# A minibinder for the transcriptional regulator immR

Our target was immR, an HTH-type transcriptional regulator from Oscillospiraceae, possibly just one domain of it: MFDFGNHLRMLREKHGISQDELGRQVGRVGSVISNYENNLKVPTLDVLITMANIYGVSLDYLVGFDKKDQIFLNDLTDGQRELVHRLIKELKQSTRPKGGGLSKDQQEIINLVMKEFSK

Our starting point was this 76-residue minibinder: SINLNDKKEIPPVEVYFQALIFYLKAHRIKARGKPLTEEDRKIGRYFIRQLEKVLKKNGEDEGFEEILQLIKKILN

The two are predicted to dock like this:
């Protein structure tokens, strides 16, 4: 099951900001952010959109829509999930116009994913 | 999907996120100029009932109120 509160907490911690600072940015007090992260309250859509903008992610990613559409990927181990996220991140960061081939880092990650999923 | 088994209550936060995901899918369908199917409308009415139950049992909540109204609007 997708744990939204934990997902929000992990994103906030990765961005290195406090609950109070995030609250200020989304127009809420820090205790409300704590309630979101503990699954005690749910955000409004404007708060979700603002969070997605702050974190540079799609709204779909923020609310777990991609994970629901990847029902067959819900059987992945935590390690497999991390490899998929690393692949997506590398593909997004490598949108610069170079030759038509994949970078060495992209090929290495793809090979790891293919090897992991071939077991 | 949606588990329609009445033996266990769905946690309120799970109801919220499933409803929000339904709304985002429905919004995308309408944004592409397509009508919602009757099955989509049945799912939307299910979420309206579940959200109303959550609000009645657990009290008012800004996020639950908002998603309830968004789903009502998109089904019109």
């Amino acid at each position: 099951m997708f744990d939204f509160g934990n997902h929000l907490r992990m994103l906030r911690e990765k961005h290195g900001i406090s609950q109070d600072e995030l609250g200020r940015q989304v127009g809420r007090v820090g205790s409300v952010i704590s309630n979101y992260e503990n699954n005690l309250k749910v955000p409004t859509l404007d708060v979700l959109i603002t969070m997605a903008n702050i974190y540079g992610v799609s709204l779909d990613y923020l609310v777990g829509f991609d994970k629901k559409d990847q029902i067959f990927l819900n059987d992945l181990t935590d390690g497999q999930r991390e490899l998929v996220h690393r692949l997506i991140k590398e593909l997004k960061q490598s949108t610069r116009p170079k030759g038509g081939g994949l970078s060495k880092d992209q090929q290495e990650i793809i090979n790891l994913v293919m090897k992991e999923f071939s077991k | 999907s949606i588990n329609l088994n009445d033996k266990k209550e769905i946690p309120p936060v799970e109801v919220y996120f499933q409803a929000l995901i339904f709304y985002l899918k429905a919004h995308r369908i309408k944004a592409r100029g397509k009508p919602l199917t009757e099955e989509d409308r049945k799912i939307g009415r299910y979420f309206i009932r579940q959200l109303e139950k959550v609000l009645k049992k657990n009290g008012e909540d800004e996020g639950f109120e908002e998603i309830l109204q968004l789903i009502k609007k998109i089904l019109n």

The site on the target ran from the N terminus (M1, F2, F4), past R28 and the stretch from Y36 to L48, to the region from L59 to F65. Every structure and binding effect here was computed, and none was measured. The starting binder could not be placed reliably on the target. Each mutant was built on the best design so far, the incumbent, and compared with it.

## Binder helices 1 and 3

We begin in helix 3, with G to L at position 63. What this did, basically, was reduce predicted binding. Neither version had a trustworthy pose, so contacts could not tell us why.

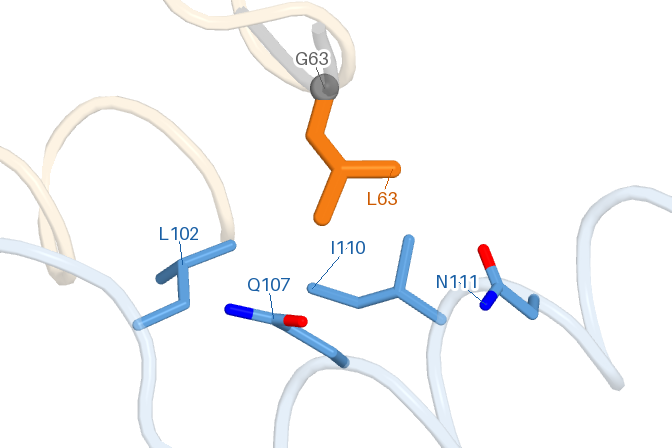
G to L at position 63 (old side chain gray, new orange), with the old binder laid onto the new pose and target L102, Q107, I110 and N111 in blue. Here and below, any dashes link polar atoms that lie close in one sampled model; the description keeps to bonds found in a majority of the models.

Next came Y to F at position 16 with L to A at position 20, both in helix 1. The predicted effect on affinity: detrimental. The pair removed a hydroxyl and shortened a hydrophobic side chain, but with the pose still uncertain, we could blame neither.

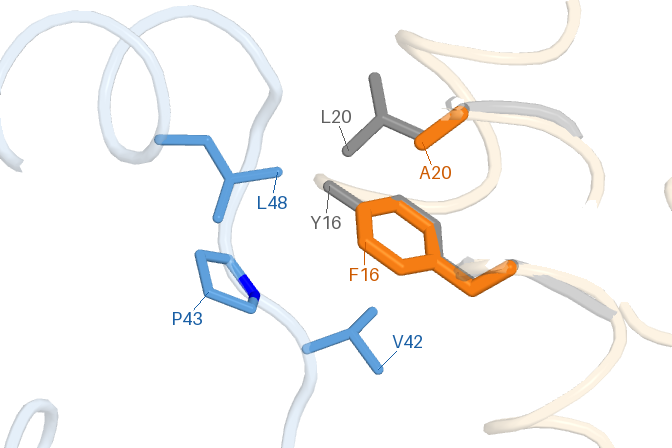
Y to F at position 16 and L to A at position 20 near target V42, P43 and L48, with the old binder laid onto the new pose.

## Helix 1 and the target's phenylalanines

Benchmarked against the incumbent, the mutant with F to V at position 17 ranked far higher for predicted binding. Now we had a credible pose, with binder V17 nestled against target F2 and F4. Perhaps the compact valine fitted where another ring could not. This became the incumbent.

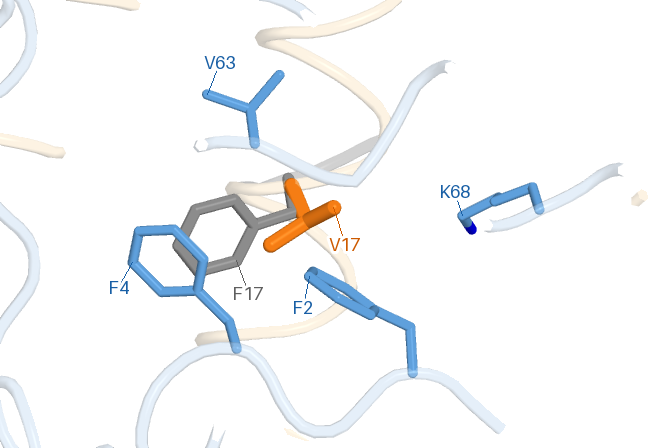
F to V at position 17, with target F2, F4, V63 and K68.

One turn along, I to K at position 21 appeared, in the model, to improve binding greatly. The isoleucine had rested on target F65. The pose shifted, and the lysine lay against both V63 and F65 while hydrogen-bonding to the target's G64 backbone. Lysine has a long hydrocarbon stem and a polar tip, and this spot seemed to use both. We carried it forward.

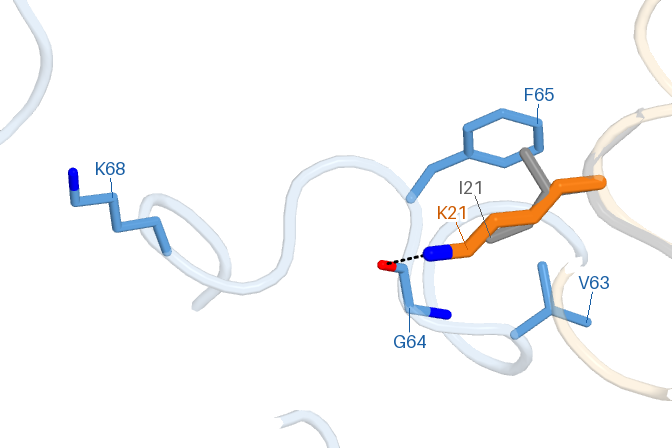
I to K at position 21, with target V63, G64, F65 and K68.

Introduced together, E to A at position 14 and L to H at position 24 gave a severely compromised predicted affinity. Position 14 lost its faint touch on target M1 and F2. Position 24 traded packing on target L59 and F65 for a hydrogen bond to D60. Binder L20 gained target L48, but L20 and K21 both left V63, and K21 lost its backbone bond. The new contacts apparently could not repay those losses.

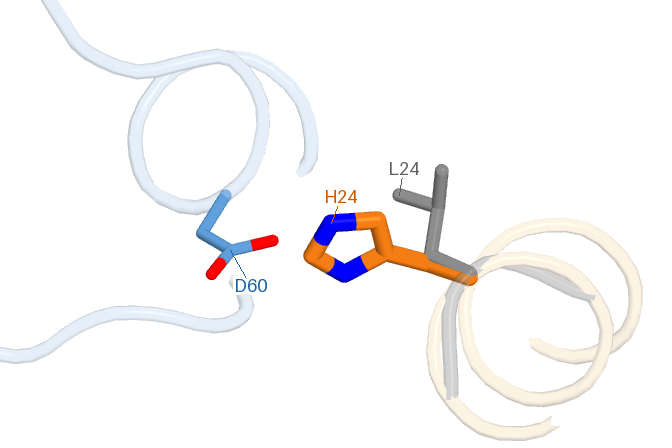
L to H at position 24 with target D60, the old binder laid onto the new pose.

## Helix 3 and the loop around target V42

With F to M at position 64, binding was predicted to be comparable. Methionine leaned on target V42 as phenylalanine had, suggesting that a ring was not required. Binder E60 and D61 picked up contacts with target K41, to no evident benefit, and the incumbent stayed.

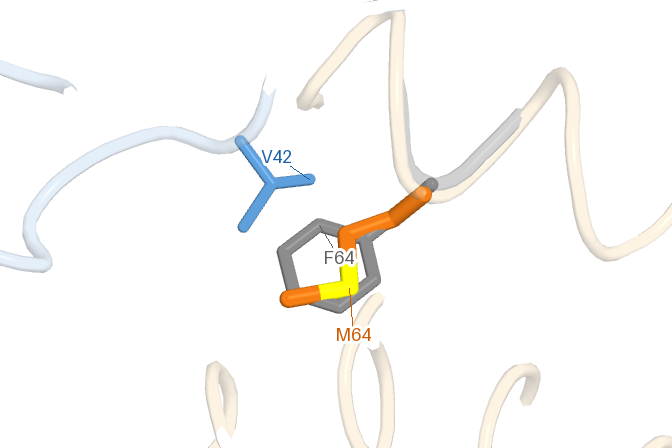
F to M at position 64, with target V42.

Then we had K to Y at position 21 with F to N at position 64. What they did was weaken modelled binding. Tyrosine kept target F65 but gave up V63 and the G64 hydrogen bond, while the small, polar asparagine only grazed V42. Binder K25 also lost target F65, although binder D61 gained K41. Either substitution could have been responsible.

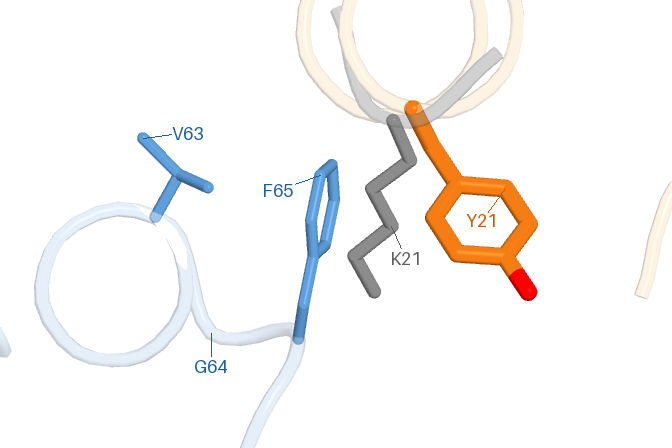
K to Y at position 21, with target V63, G64 and F65.

Now two charge reversals, E to K at position 14 and E to K at position 62. The expected effect on affinity: unfavorable. Position 14 was marginal before and after. Binder E62, however, had formed a salt bridge with target R28 and packed against T44. Lysine lost the bridge and hardly reached T44, making this the likelier cause.

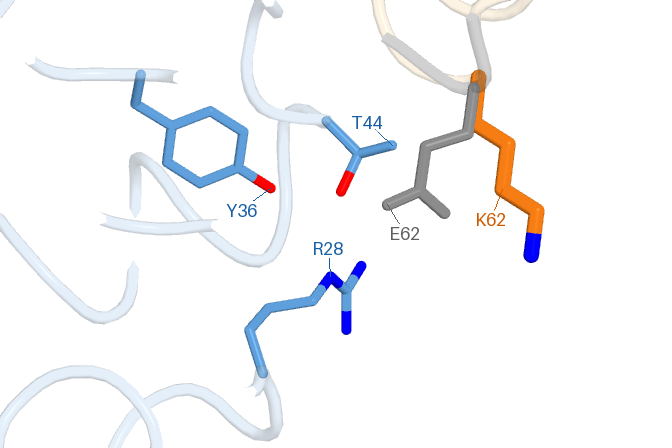
E to K at position 62, with target R28, Y36 and T44.

Against the incumbent, the mutant with G to P at position 63 and F to Q at position 64 ranked far lower for predicted binding. Binder G63 had skimmed target V42, P43 and T44, with F64 resting on V42. Now there was no dependable pose. Proline may have distorted the helix or crowded that loop, and glutamine may have been too polar for V42.

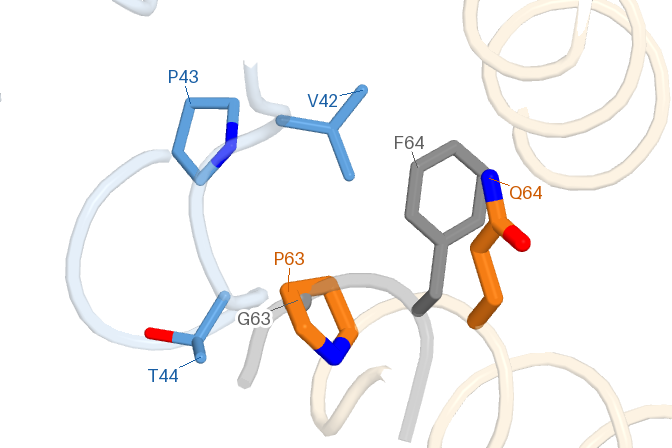
G to P at position 63 and F to Q at position 64, with target V42, P43 and T44.

N to D at position 5, with E to D at position 66, appeared to improve computed binding. Position 5, in a loop, made no lasting target contact either way. Binder E66 had sat close to the like charge of target D46. The shorter aspartate avoided that and kept both T44 and the hydrogen bond to the L45 backbone, though it stopped packing on L45. Binder L20 also gained target L48. Reduced repulsion was a plausible explanation, but neither substitution was tested alone. Both entered the incumbent.

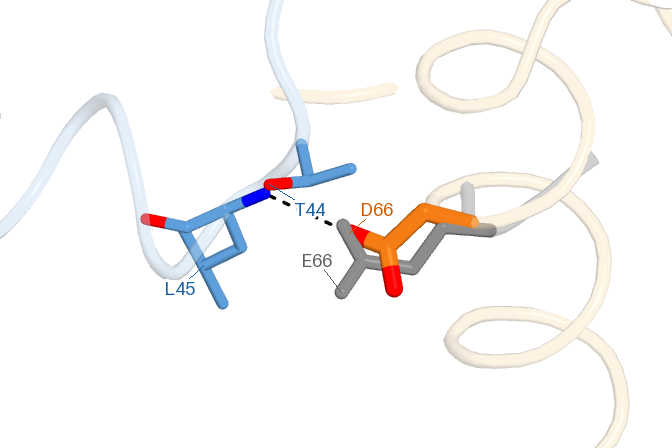
E to D at position 66, with target T44 and L45.

## The target's N terminus

Introduced into this binder, E to Q at position 14 left predicted affinity essentially conserved. The glutamate had lain against target M1, and the glutamine instead hydrogen-bonded to the F2 backbone. That looked like an even trade, so we kept E14.

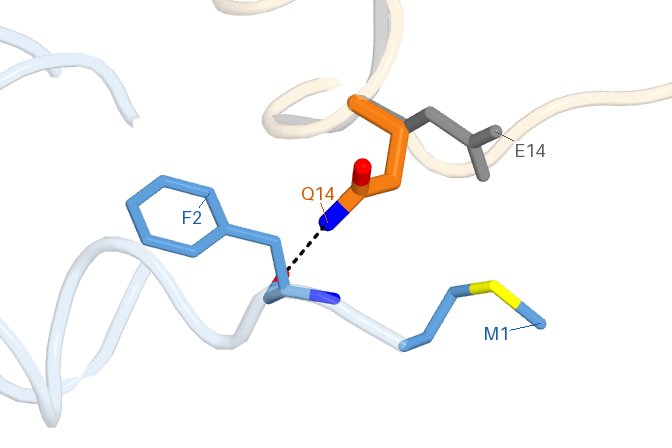
E to Q at position 14, with target M1 and F2.

If we instead made E to R at position 14, binding was expected to be much the same. Arginine merely brushed target M1. Acidic, neutral and basic side chains had now fared alike, so charge seemed to matter little here. The incumbent stood.

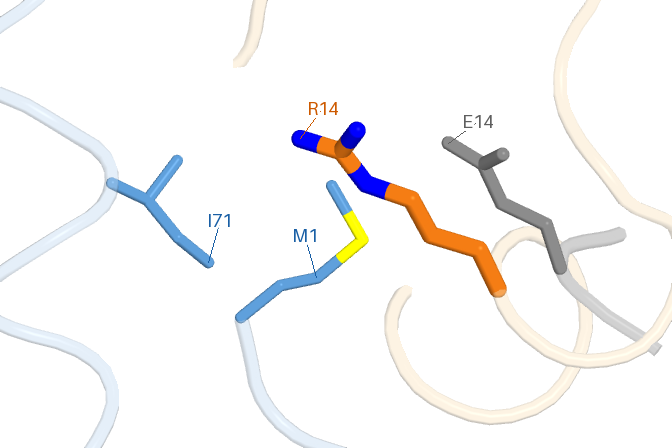
E to R at position 14, with target M1 and I71.

What V to G at position 13 and E to D at position 62 did, together, was sharply reduce predicted binding. Binder V13 had packed against target F4 and N39, and glycine held on to neither. Aspartate preserved the contacts with target R28 and T44. Suspicion therefore fell on the glycine, which can also loosen a helix, though the aspartate was not cleared.

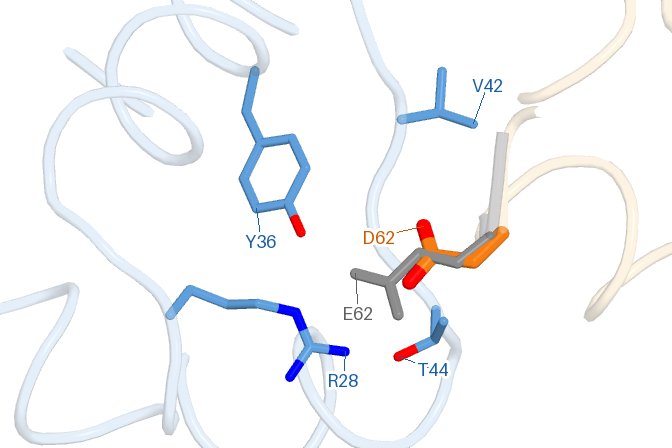
E to D at position 62, with target R28, Y36, V42 and T44.

## From target R28 to F65

Take Y to V at position 16 with G to M at position 63. The predicted effect on affinity: strongly detrimental. Binder Y16 had packed against target F4, V42 and P43 and hydrogen-bonded to the P43 backbone. The mutant could not be placed with confidence. Valine lacks tyrosine's reach and hydroxyl, and methionine added bulk beside the target loop, so either could have done the damage.

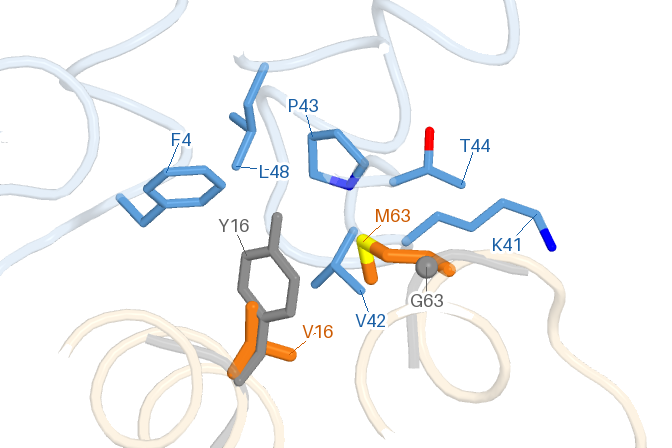
Y to V at position 16 and G to M at position 63, laid onto the earlier design's pose, with target F4, K41, V42, P43, T44 and L48.

Measured against the incumbent in the computation, E to Y at position 62 ranked lower for binding. The salt bridge to target R28 vanished, and the contact with T44 faded. This substitution came alone, so it was our clearest evidence that the position favored an acid.

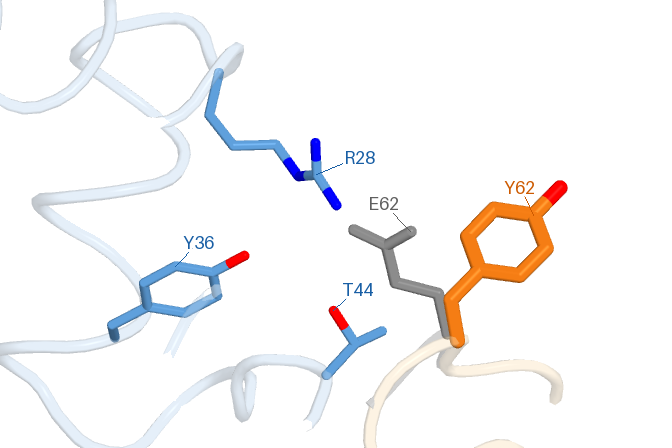
E to Y at position 62, with target R28, Y36 and T44.

E to H at position 62, with L to D at position 70, appeared to impair modelled binding badly. Histidine likewise lost target R28 and most of its hold on T44. Binder L70 had packed against target L45, which the short, charged aspartate scarcely reached. Both losses probably contributed.

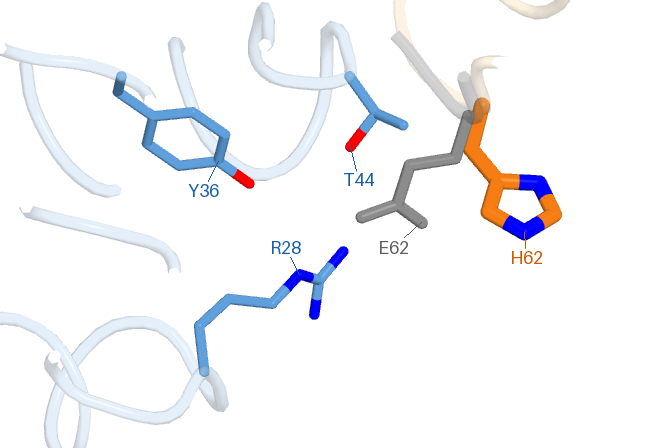
E to H at position 62, with target R28, Y36 and T44.

Introduced into the incumbent, K to I at position 21 gave a greatly compromised predicted affinity. This reversion kept target F65 but lost the packing on V63 and G64, along with the backbone hydrogen bond. As with tyrosine, touching F65 alone seemed insufficient.

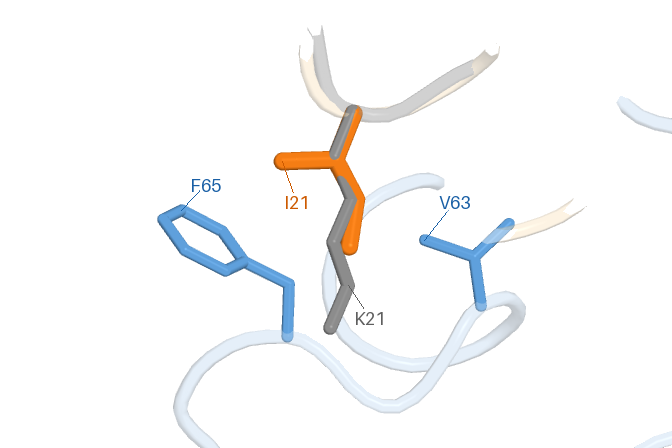
K to I at position 21 with target V63 and F65, the old binder laid onto the new pose.

## What this target wants

The best design carried N to D at position 5, F to V at position 17, I to K at position 21 and E to D at position 66. It had a confident modelled interface and far better predicted binding than the start: SINLDDKKEIPPVEVYVQALKFYLKAHRIKARGKPLTEEDRKIGRYFIRQLEKVLKKNGEDEGFEDILQLIKKILN

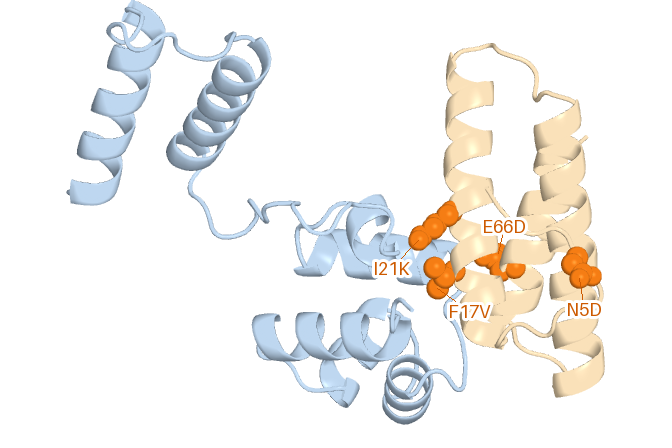
The final complex, with the target pale blue, the binder pale orange and side chains that differ from the start as orange spheres.

On binder helix 1, the predictions favored a compact valine at 17 against target F2 and F4, and a lysine at 21 reaching the G64 backbone. Around them sat hydrophobic V13, L20 and L24, and Y16 with its bond to the target's P43 backbone, although these were only changed in pairs. Binder K25 lay against target F65, and binder R28 formed an untested salt bridge with target D60. Position 14 was tolerant.

On helix 3, they favored an acid at 62 for target R28, glycine at 63, and phenylalanine or methionine at 64 for V42. More tentatively, they favored a short aspartate at 66 and leucine at 70, both beside target L45. They argued against adding bulk at 63, removing the acid at 62, replacing the lysine at 21, or putting small or polar residues in place of the hydrophobic contacts.